# Fitting an antibody Fv to a bacterial HxlR-type protein

A proline near the start of a helix sits at the heart of this site, flanked by strands and a short loop. The target is a bacterial HTH hxlR-type domain-containing protein, and the binder is an antibody Fv. Every structure and every effect on binding below is a computed estimate, plausible perhaps, but never measured.

Target sequence: MARSRFGEPAGEQIEVCPVTQTQDIIAGKWKIIILWNLSTQTRRFNELQRLLPNISKGILTRQLRELEEDQMVHREVYKEVPPKVEYSLTPLGQSFIPILQSMGEWSKKNLVSK

Starting design: VH: EVQLQESGAELMKPGASVKISCKATGYTFTKYSMEWIKQRPGHSLEWIGEILIKRGLTYYNEKVKGKVTFTADASSNTAYMQLSSLTSEDSAVYYCARLPYGPAYWGQGTTLTVSS VL: DIELTQSPATLSVTPGDSVSLSCRASQSVNSLLHWYQQKSHESPRLLIKYASQSESGIPSRFSGSGSGTDFTLSINSVETEDFGVYFCQQRYLGSGTFGGGTKLDIK

Residues are numbered sequentially along each chain, not by an antibody convention. The target's proline, Pro91, starts out against heavy Glu50, Leu99 and Tyr101. The heavy chain also covers target His74, Glu76 and Tyr78 on a strand, while the light chain reaches target Thr40 and Thr42 in the loop and Pro98 and Gln101 along the helix.

Round 1. Light Asn30Gln in CDR-L1 and light Tyr92Asn in CDR-L3 together rank worse than the starting design, which is retained. Asn30 had rested against target Thr40, and Tyr92 had hydrogen-bonded to target Gln101. The variant cannot be placed reliably, so its contacts are unknown. The shorter asparagine may fail to reach Gln101, but either mutation could be responsible.

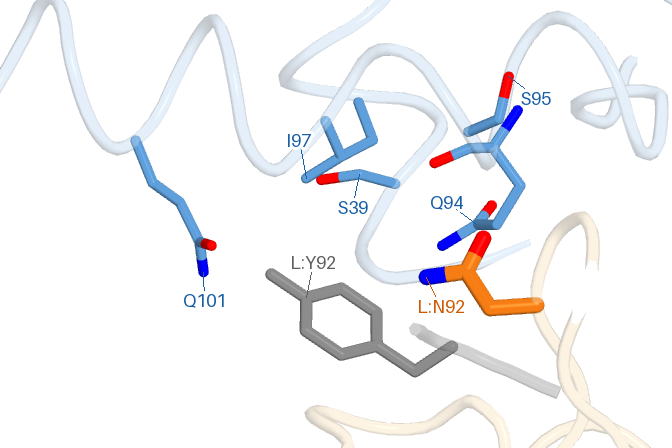
Light Tyr92Asn is overlaid on the earlier pose near target Gln94, Ile97 and Gln101, with the old side chain gray, the new one orange and target residues blue. Each close-up shows one of several predicted models, with close polar atoms joined by dashes; the description keeps to bonds found in a majority of the models.

Round 2. Heavy Gly102Ser in CDR-H3 increases predicted affinity and is carried forward. Glycine only grazed target Glu76 and Tyr78, whereas serine hydrogen-bonds to Tyr78 through its backbone, perhaps because it restrains the loop. The whole pose shifts: heavy Pro100 meets target Pro91, light Ser31 takes over target Thr40, and light Asn30 bonds to target Gln101. Heavy Leu52 and Arg55 lose their packing against target Gln71 and Leu92, respectively.

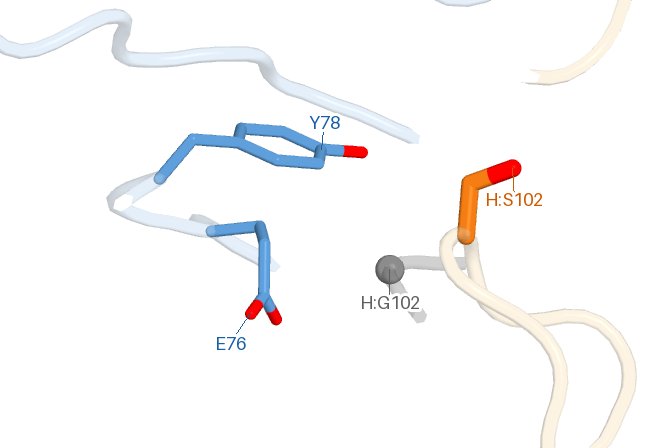
Heavy Gly102Ser is shown beside target Glu76 and Tyr78.

Round 3. Light Asn30Trp leaves predicted affinity about unchanged and is not adopted. The indole gives up asparagine's hydrogen bond to target Gln101, spreads over target Trp36, Ser39, Thr40 and Gln101, and bonds to Ser39. Light Tyr92 meanwhile leaves target Ile97 to bond with Gln101. Gains and losses may cancel here despite the broader contact.

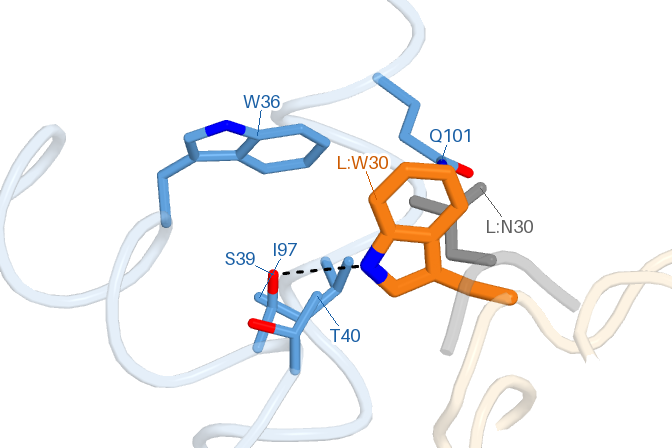
Light Asn30Trp is shown with target Trp36, Ser39, Thr40 and Gln101.

Round 4. Light Tyr50Trp in CDR-L2 is predicted to destabilize the complex greatly, so tyrosine stays. Its ring lies along target Ser39, Thr40 and Gln41, where a helix runs into the loop. With tryptophan no dependable pose emerges, suggesting that this spot has little room for a larger ring.

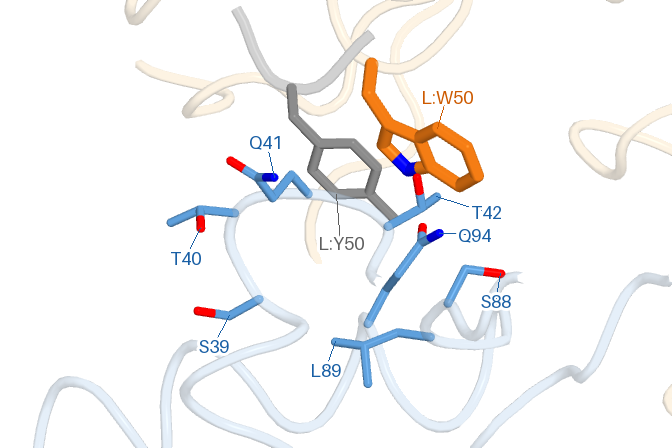
Light Tyr50Trp appears near target Ser39, Thr40, Gln41 and Leu89.

Round 5. Heavy Lys54Arg in CDR-H2 ranks far worse than the best design so far and is dropped. Lysine leaned on target Gln71. Arginine keeps that contact and adds packing and a salt bridge with target Glu69, plus a hydrogen bond to its backbone. These favorable-looking contacts do not explain the result.

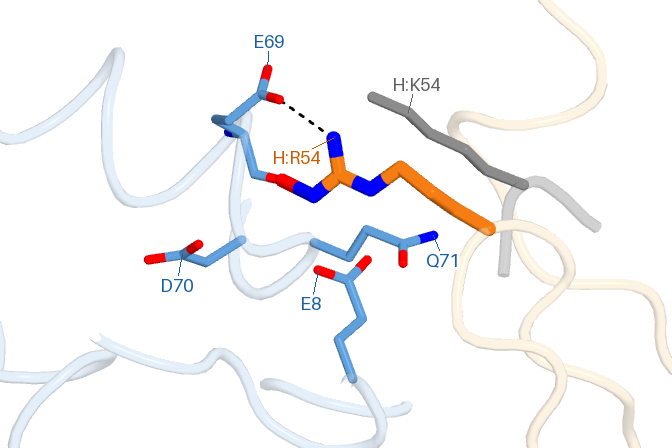
Heavy Lys54Arg is drawn with target Glu69, Asp70 and Gln71.

Round 6. With light Arg91Leu in CDR-L3, predicted affinity decreases sharply, and arginine is kept. It had both pressed against and hydrogen-bonded to target Gln94, while the variant's placement is uncertain. Leucine is shorter and has no side-chain donor, so it probably leaves that helix amide short of a partner.

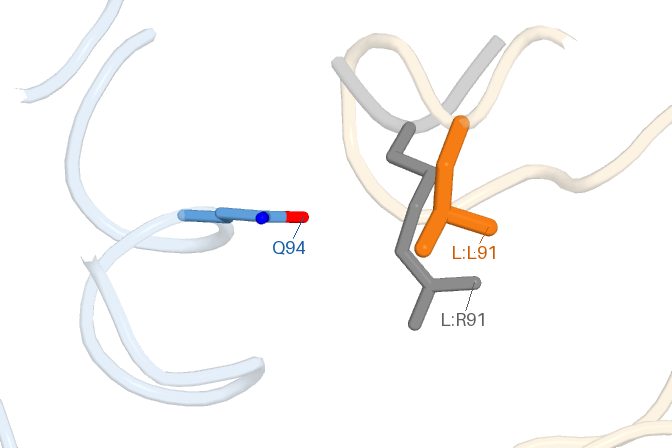
Light Arg91Leu is shown beside target Gln94.

Round 7. The pair light Ser31Ile and light Tyr92His ranks far worse and is set aside. Ser31 had sat against target Thr40, and Tyr92 against target Ile97 and Pro98. No trustworthy arrangement is found for the new residues. Branched isoleucine might crowd the loop, or the smaller histidine might cover the nonpolar helix face poorly; this round cannot tell which.

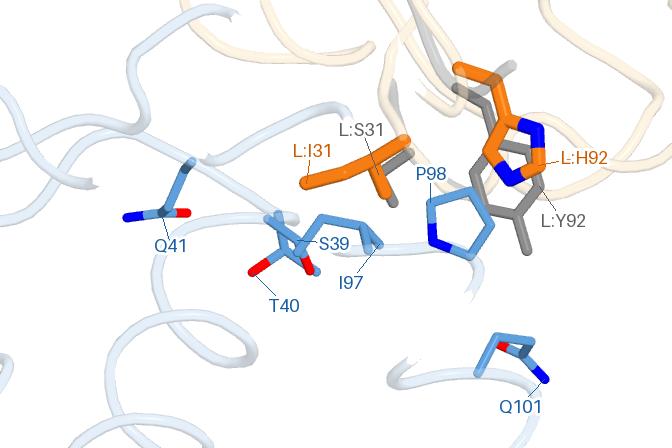
Light Ser31Ile and Tyr92His are overlaid on the earlier pose near target Thr40, Ile97 and Pro98.

Round 8. Heavy Tyr32Arg in CDR-H1 and heavy Leu99Asp in CDR-H3 are predicted to destabilize the complex severely, and neither is kept. Tyr32 had lain against target His74 and Glu76, bonding to the latter, while Leu99 just brushed target Pro91. The variant has no well-defined pose. Burying new charges near the proline could be costly, though the two effects cannot be separated.

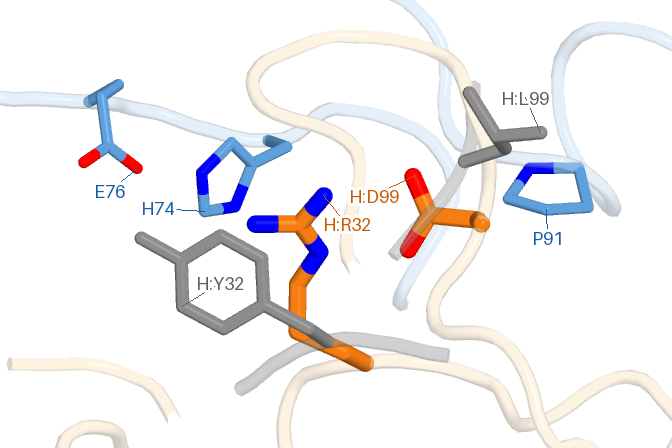
Heavy Tyr32Arg and Leu99Asp appear with target His74, Glu76 and Pro91.

Round 9. Combining heavy Arg98Lys and heavy Pro100Thr in CDR-H3 greatly decreases predicted affinity, so both are discarded. Arg98 scarcely reached target Glu76, but Pro100 fitted against target Pro91 and Gln94. The new contacts cannot be read with confidence. Proline restricts the backbone, so replacing it may loosen the loop, although the lysine could also contribute.

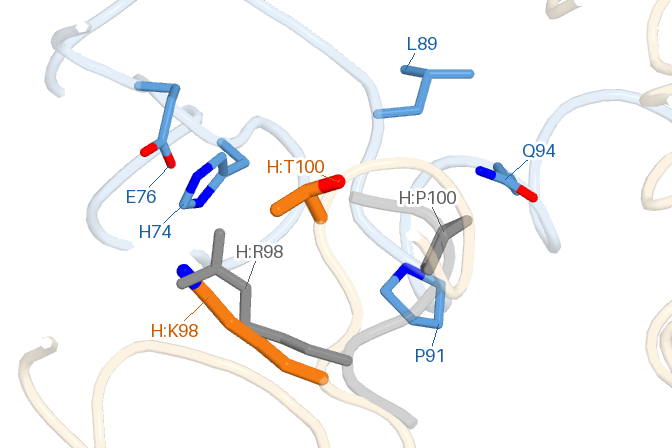
Heavy Arg98Lys and Pro100Thr are overlaid on the earlier pose near target Glu76, Pro91 and Gln94.

Round 10. Light Gly94Ile in CDR-L3 ranks better and joins the best design so far. Glycine made no lasting contact, whereas isoleucine settles against target Ser95, and light Arg91 gains contact with target Pro91. The added nonpolar bulk plausibly fills an empty space beside the helix.

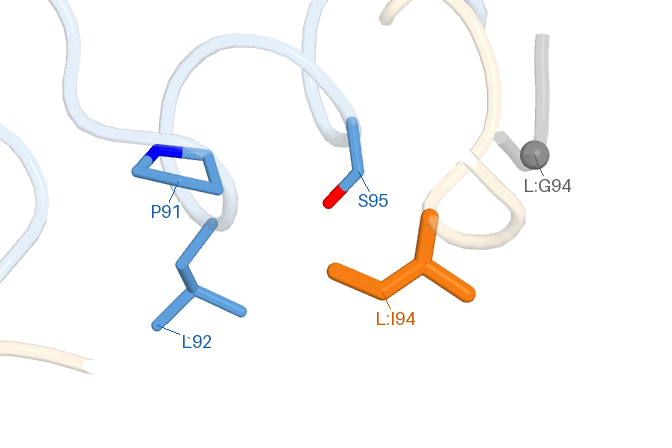
Light Gly94Ile is shown with target Pro91, Leu92 and Ser95.

Round 11. Heavy Lys31Ser in CDR-H1, paired with the reversal light Ile94Gly, decreases predicted affinity, so lysine and isoleucine remain. Serine loses lysine's salt bridge to target Glu68 and its backbone hydrogen bond to target Gln71, and glycine loses the contact with target Ser95. Undoing round 10 could account for the decline, which leaves the lysine's own value uncertain.

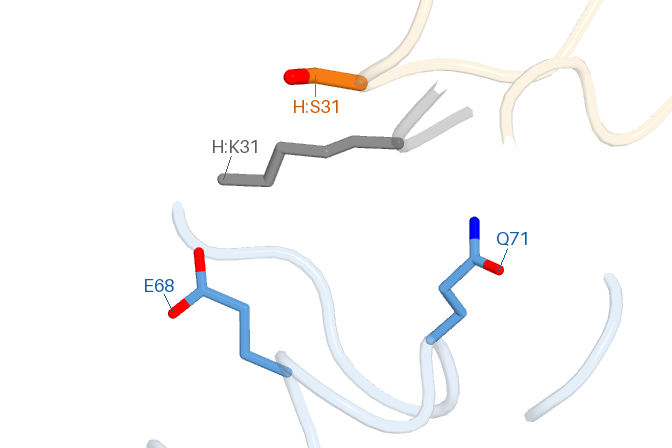
Heavy Lys31Ser is drawn beside target Glu68 and Gln71.

Round 12. Light Glu55Val in CDR-L2 ranks far worse and is rejected. The glutamate has no persistent contact with the target, yet the valine variant cannot be positioned with any certainty. Direct contacts offer no explanation; the residue may help support the antibody's own loops.

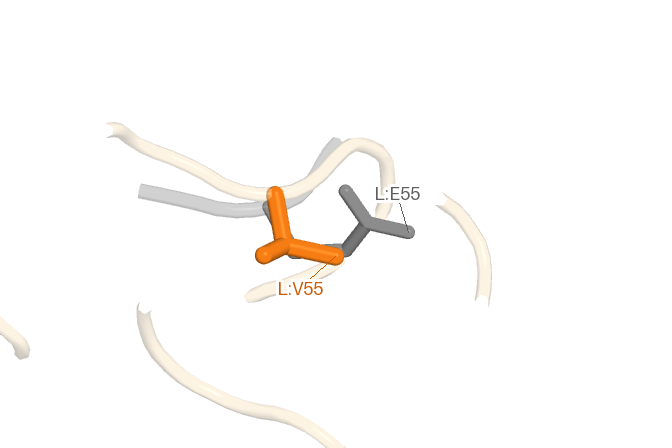
Light Glu55Val is overlaid on the earlier pose, with no target residue near enough to draw.

Round 13. Light Asn30Trp and light Gln53Glu together are predicted to stabilize the complex, and both carry forward. Trp30 trades asparagine's bond to target Gln101 for one to target Ser39 and covers Trp36, Ser39 and Thr40. In CDR-L2, Glu53 preserves glutamine's hydrogen bonds to the backbone and side chain of target Thr42, but leaves target Gln41 and sits near the like charge of target Glu86. Light Tyr92 again moves from target Ile97 to Gln101, and heavy Arg55 gains a salt bridge to target Asp70. Tryptophan alone was neutral in round 3, so the gain may come from the glutamate or from the combination, which now also includes light Ile94.

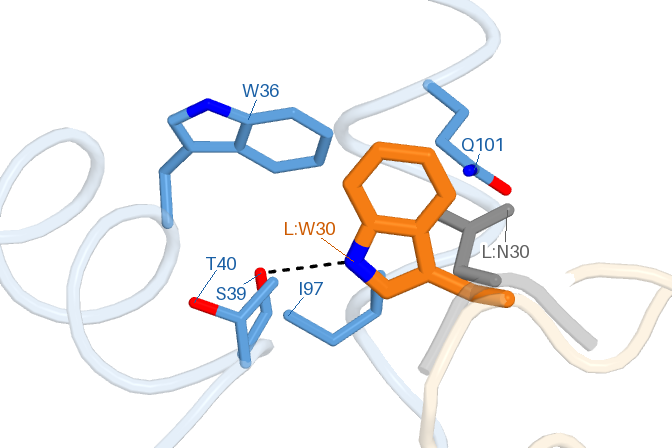
Light Asn30Trp appears among target Trp36, Ser39, Thr40 and Gln101.

Round 14. With heavy Tyr59Asp in CDR-H2 and light Leu32Phe in CDR-L1, predicted affinity decreases steeply, and the pair is dropped. Heavy Tyr59 only skimmed target Leu92, while light Leu32 nestled against target Gln94 and Ile97. No credible pose remains. Phenylalanine may be too bulky there, or aspartate may be unwelcome beside the nonpolar Leu92.

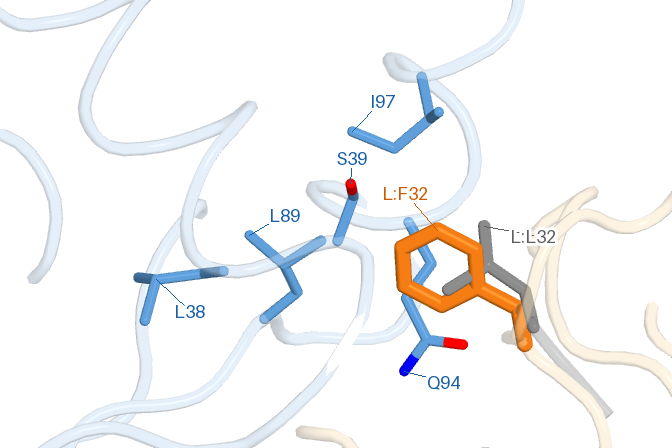
Light Leu32Phe is overlaid on the earlier pose near target Ser39, Gln94 and Ile97.

Round 15. Light Trp30Tyr and light Glu53Tyr rank far worse, leaving the best design so far unchanged. Tyr30 abandons the target's Trp36, Ser39 and Thr40 patch to bond with Gln101, and Tyr53 hardly reaches target Thr42, losing glutamate's hydrogen bonds. Light Ser31 also lets go of Thr40, and heavy Leu52 moves from target Gln71 to Leu92. The loosened hold on the loop likely outweighs any relief of repulsion from target Glu86.

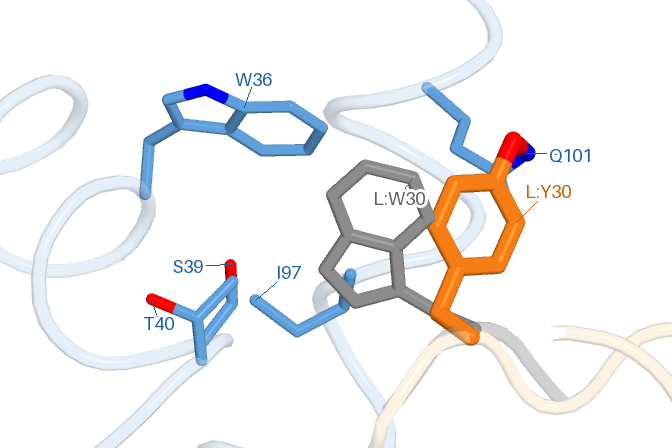
Light Trp30Tyr is shown with target Trp36, Ser39, Thr40 and Gln101.

Round 16. Heavy Ser33Asp in CDR-H1 and heavy Arg55Lys in CDR-H2 are predicted to destabilize the complex substantially and are not kept. Aspartate, like serine, makes only glancing contact near target Pro91. Lysine loses arginine's salt bridge to target Asp70 and the hydrogen bond to its backbone, engaging target Gln71 instead. The pose shifts, detaching heavy Lys31 and Leu52 from Gln71 and breaking heavy Lys54's bond to the backbone of target Glu69. Losing Asp70 is a plausible cause, but the added acid may share the blame.

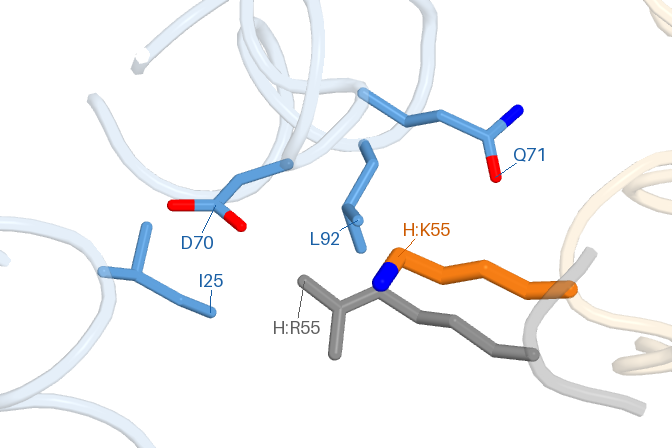
Heavy Arg55Lys is drawn with target Asp70, Gln71 and Leu92.

Round 17. Heavy Pro103Thr in CDR-H3 brings a large decrease in predicted affinity, so proline stays. Its ring had rested on target Glu76 and Tyr78, and the threonine variant finds no convincing placement. Proline probably supplies both a compact surface against the strand and a fixed bend in the loop.

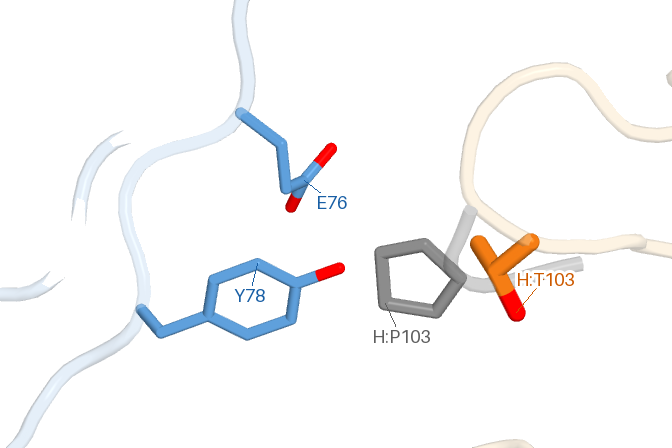
Heavy Pro103Thr appears beside target Glu76 and Tyr78.

Round 18. Heavy Tyr32Ile with heavy Ser102Ala ranks better, and both mutations are adopted. Tyrosine had leaned on target His74, whereas isoleucine only brushes target Gln71 and His74. Alanine keeps the backbone hydrogen bond to target Tyr78, while losing serine's side-chain bond to Tyr78 and backbone bond to His74. The thinner contacts do not explain the gain, and neither mutation can be credited alone, but the serine hydroxyl appears dispensable.

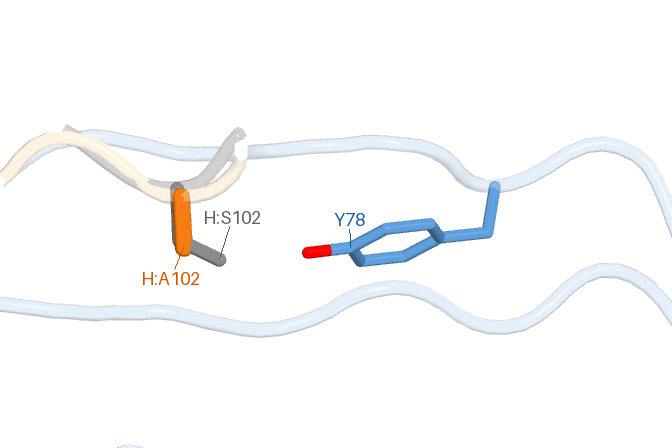
Heavy Ser102Ala is shown beside target Tyr78.

The design from round 18 is the best overall, ranking far better than the start, with a confidently predicted interface. It carries heavy Tyr32Ile and Gly102Ala, together with light Asn30Trp, Gln53Glu and Gly94Ile.

Final design: VH: EVQLQESGAELMKPGASVKISCKATGYTFTKISMEWIKQRPGHSLEWIGEILIKRGLTYYNEKVKGKVTFTADASSNTAYMQLSSLTSEDSAVYYCARLPYAPAYWGQGTTLTVSS VL: DIELTQSPATLSVTPGDSVSLSCRASQSVWSLLHWYQQKSHESPRLLIKYASESESGIPSRFSGSGSGTDFTLSINSVETEDFGVYFCQQRYLISGTFGGGTKLDIK

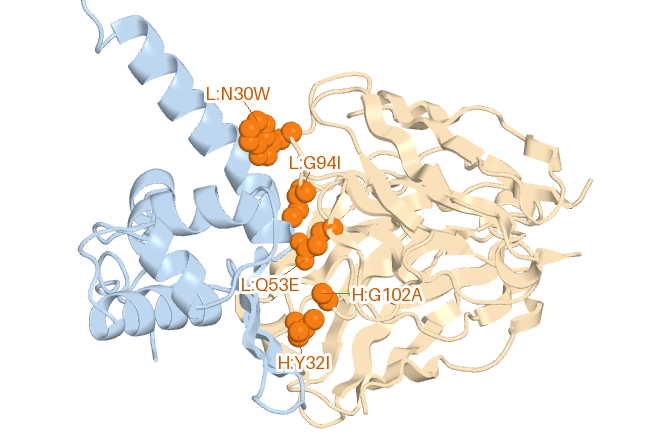
The whole final complex is shown with the target pale blue, the binder pale orange and the side chains that differ from the start as orange spheres.

For this target, the predictions favor close packing around Pro91, supplied by heavy Glu50, Pro100 and Tyr101 and light Arg91. At the strand bearing target Tyr78, they favor proline at heavy 103 and a small residue, alanine or serine, at heavy 102 that bonds through its backbone. Along the helix, light Ile94 offers nonpolar bulk to target Leu92 and Ser95, light Leu32, His34 and Arg91 surround target Gln94, and light Tyr92 presents a ring to target Pro98 and a hydrogen bond to Gln101.

At one edge, the preferred design meets the acidic target residues Glu69 and Asp70 with positive side chains, specifically lysine at heavy 54 and arginine at heavy 55. At the other, it covers the target's stretch from Trp36 to Thr42 with tryptophan at light 30, a small serine at light 31, tyrosine at light 50 and a hydrogen-bonding glutamate at light 53.

The predictions disfavor a larger ring at light 50, leucine at light 91, threonine at heavy 103, and even the seemingly mild arginine at heavy 54 or valine at the noncontacting light 55. New aspartates at heavy 33, 59 and 99 also look best avoided, although each appears only alongside another mutation. Overall, the modelled site rewards filling open space beside the helix while preserving loop shape and existing polar partners, and extra contacts alone do not guarantee a better rank.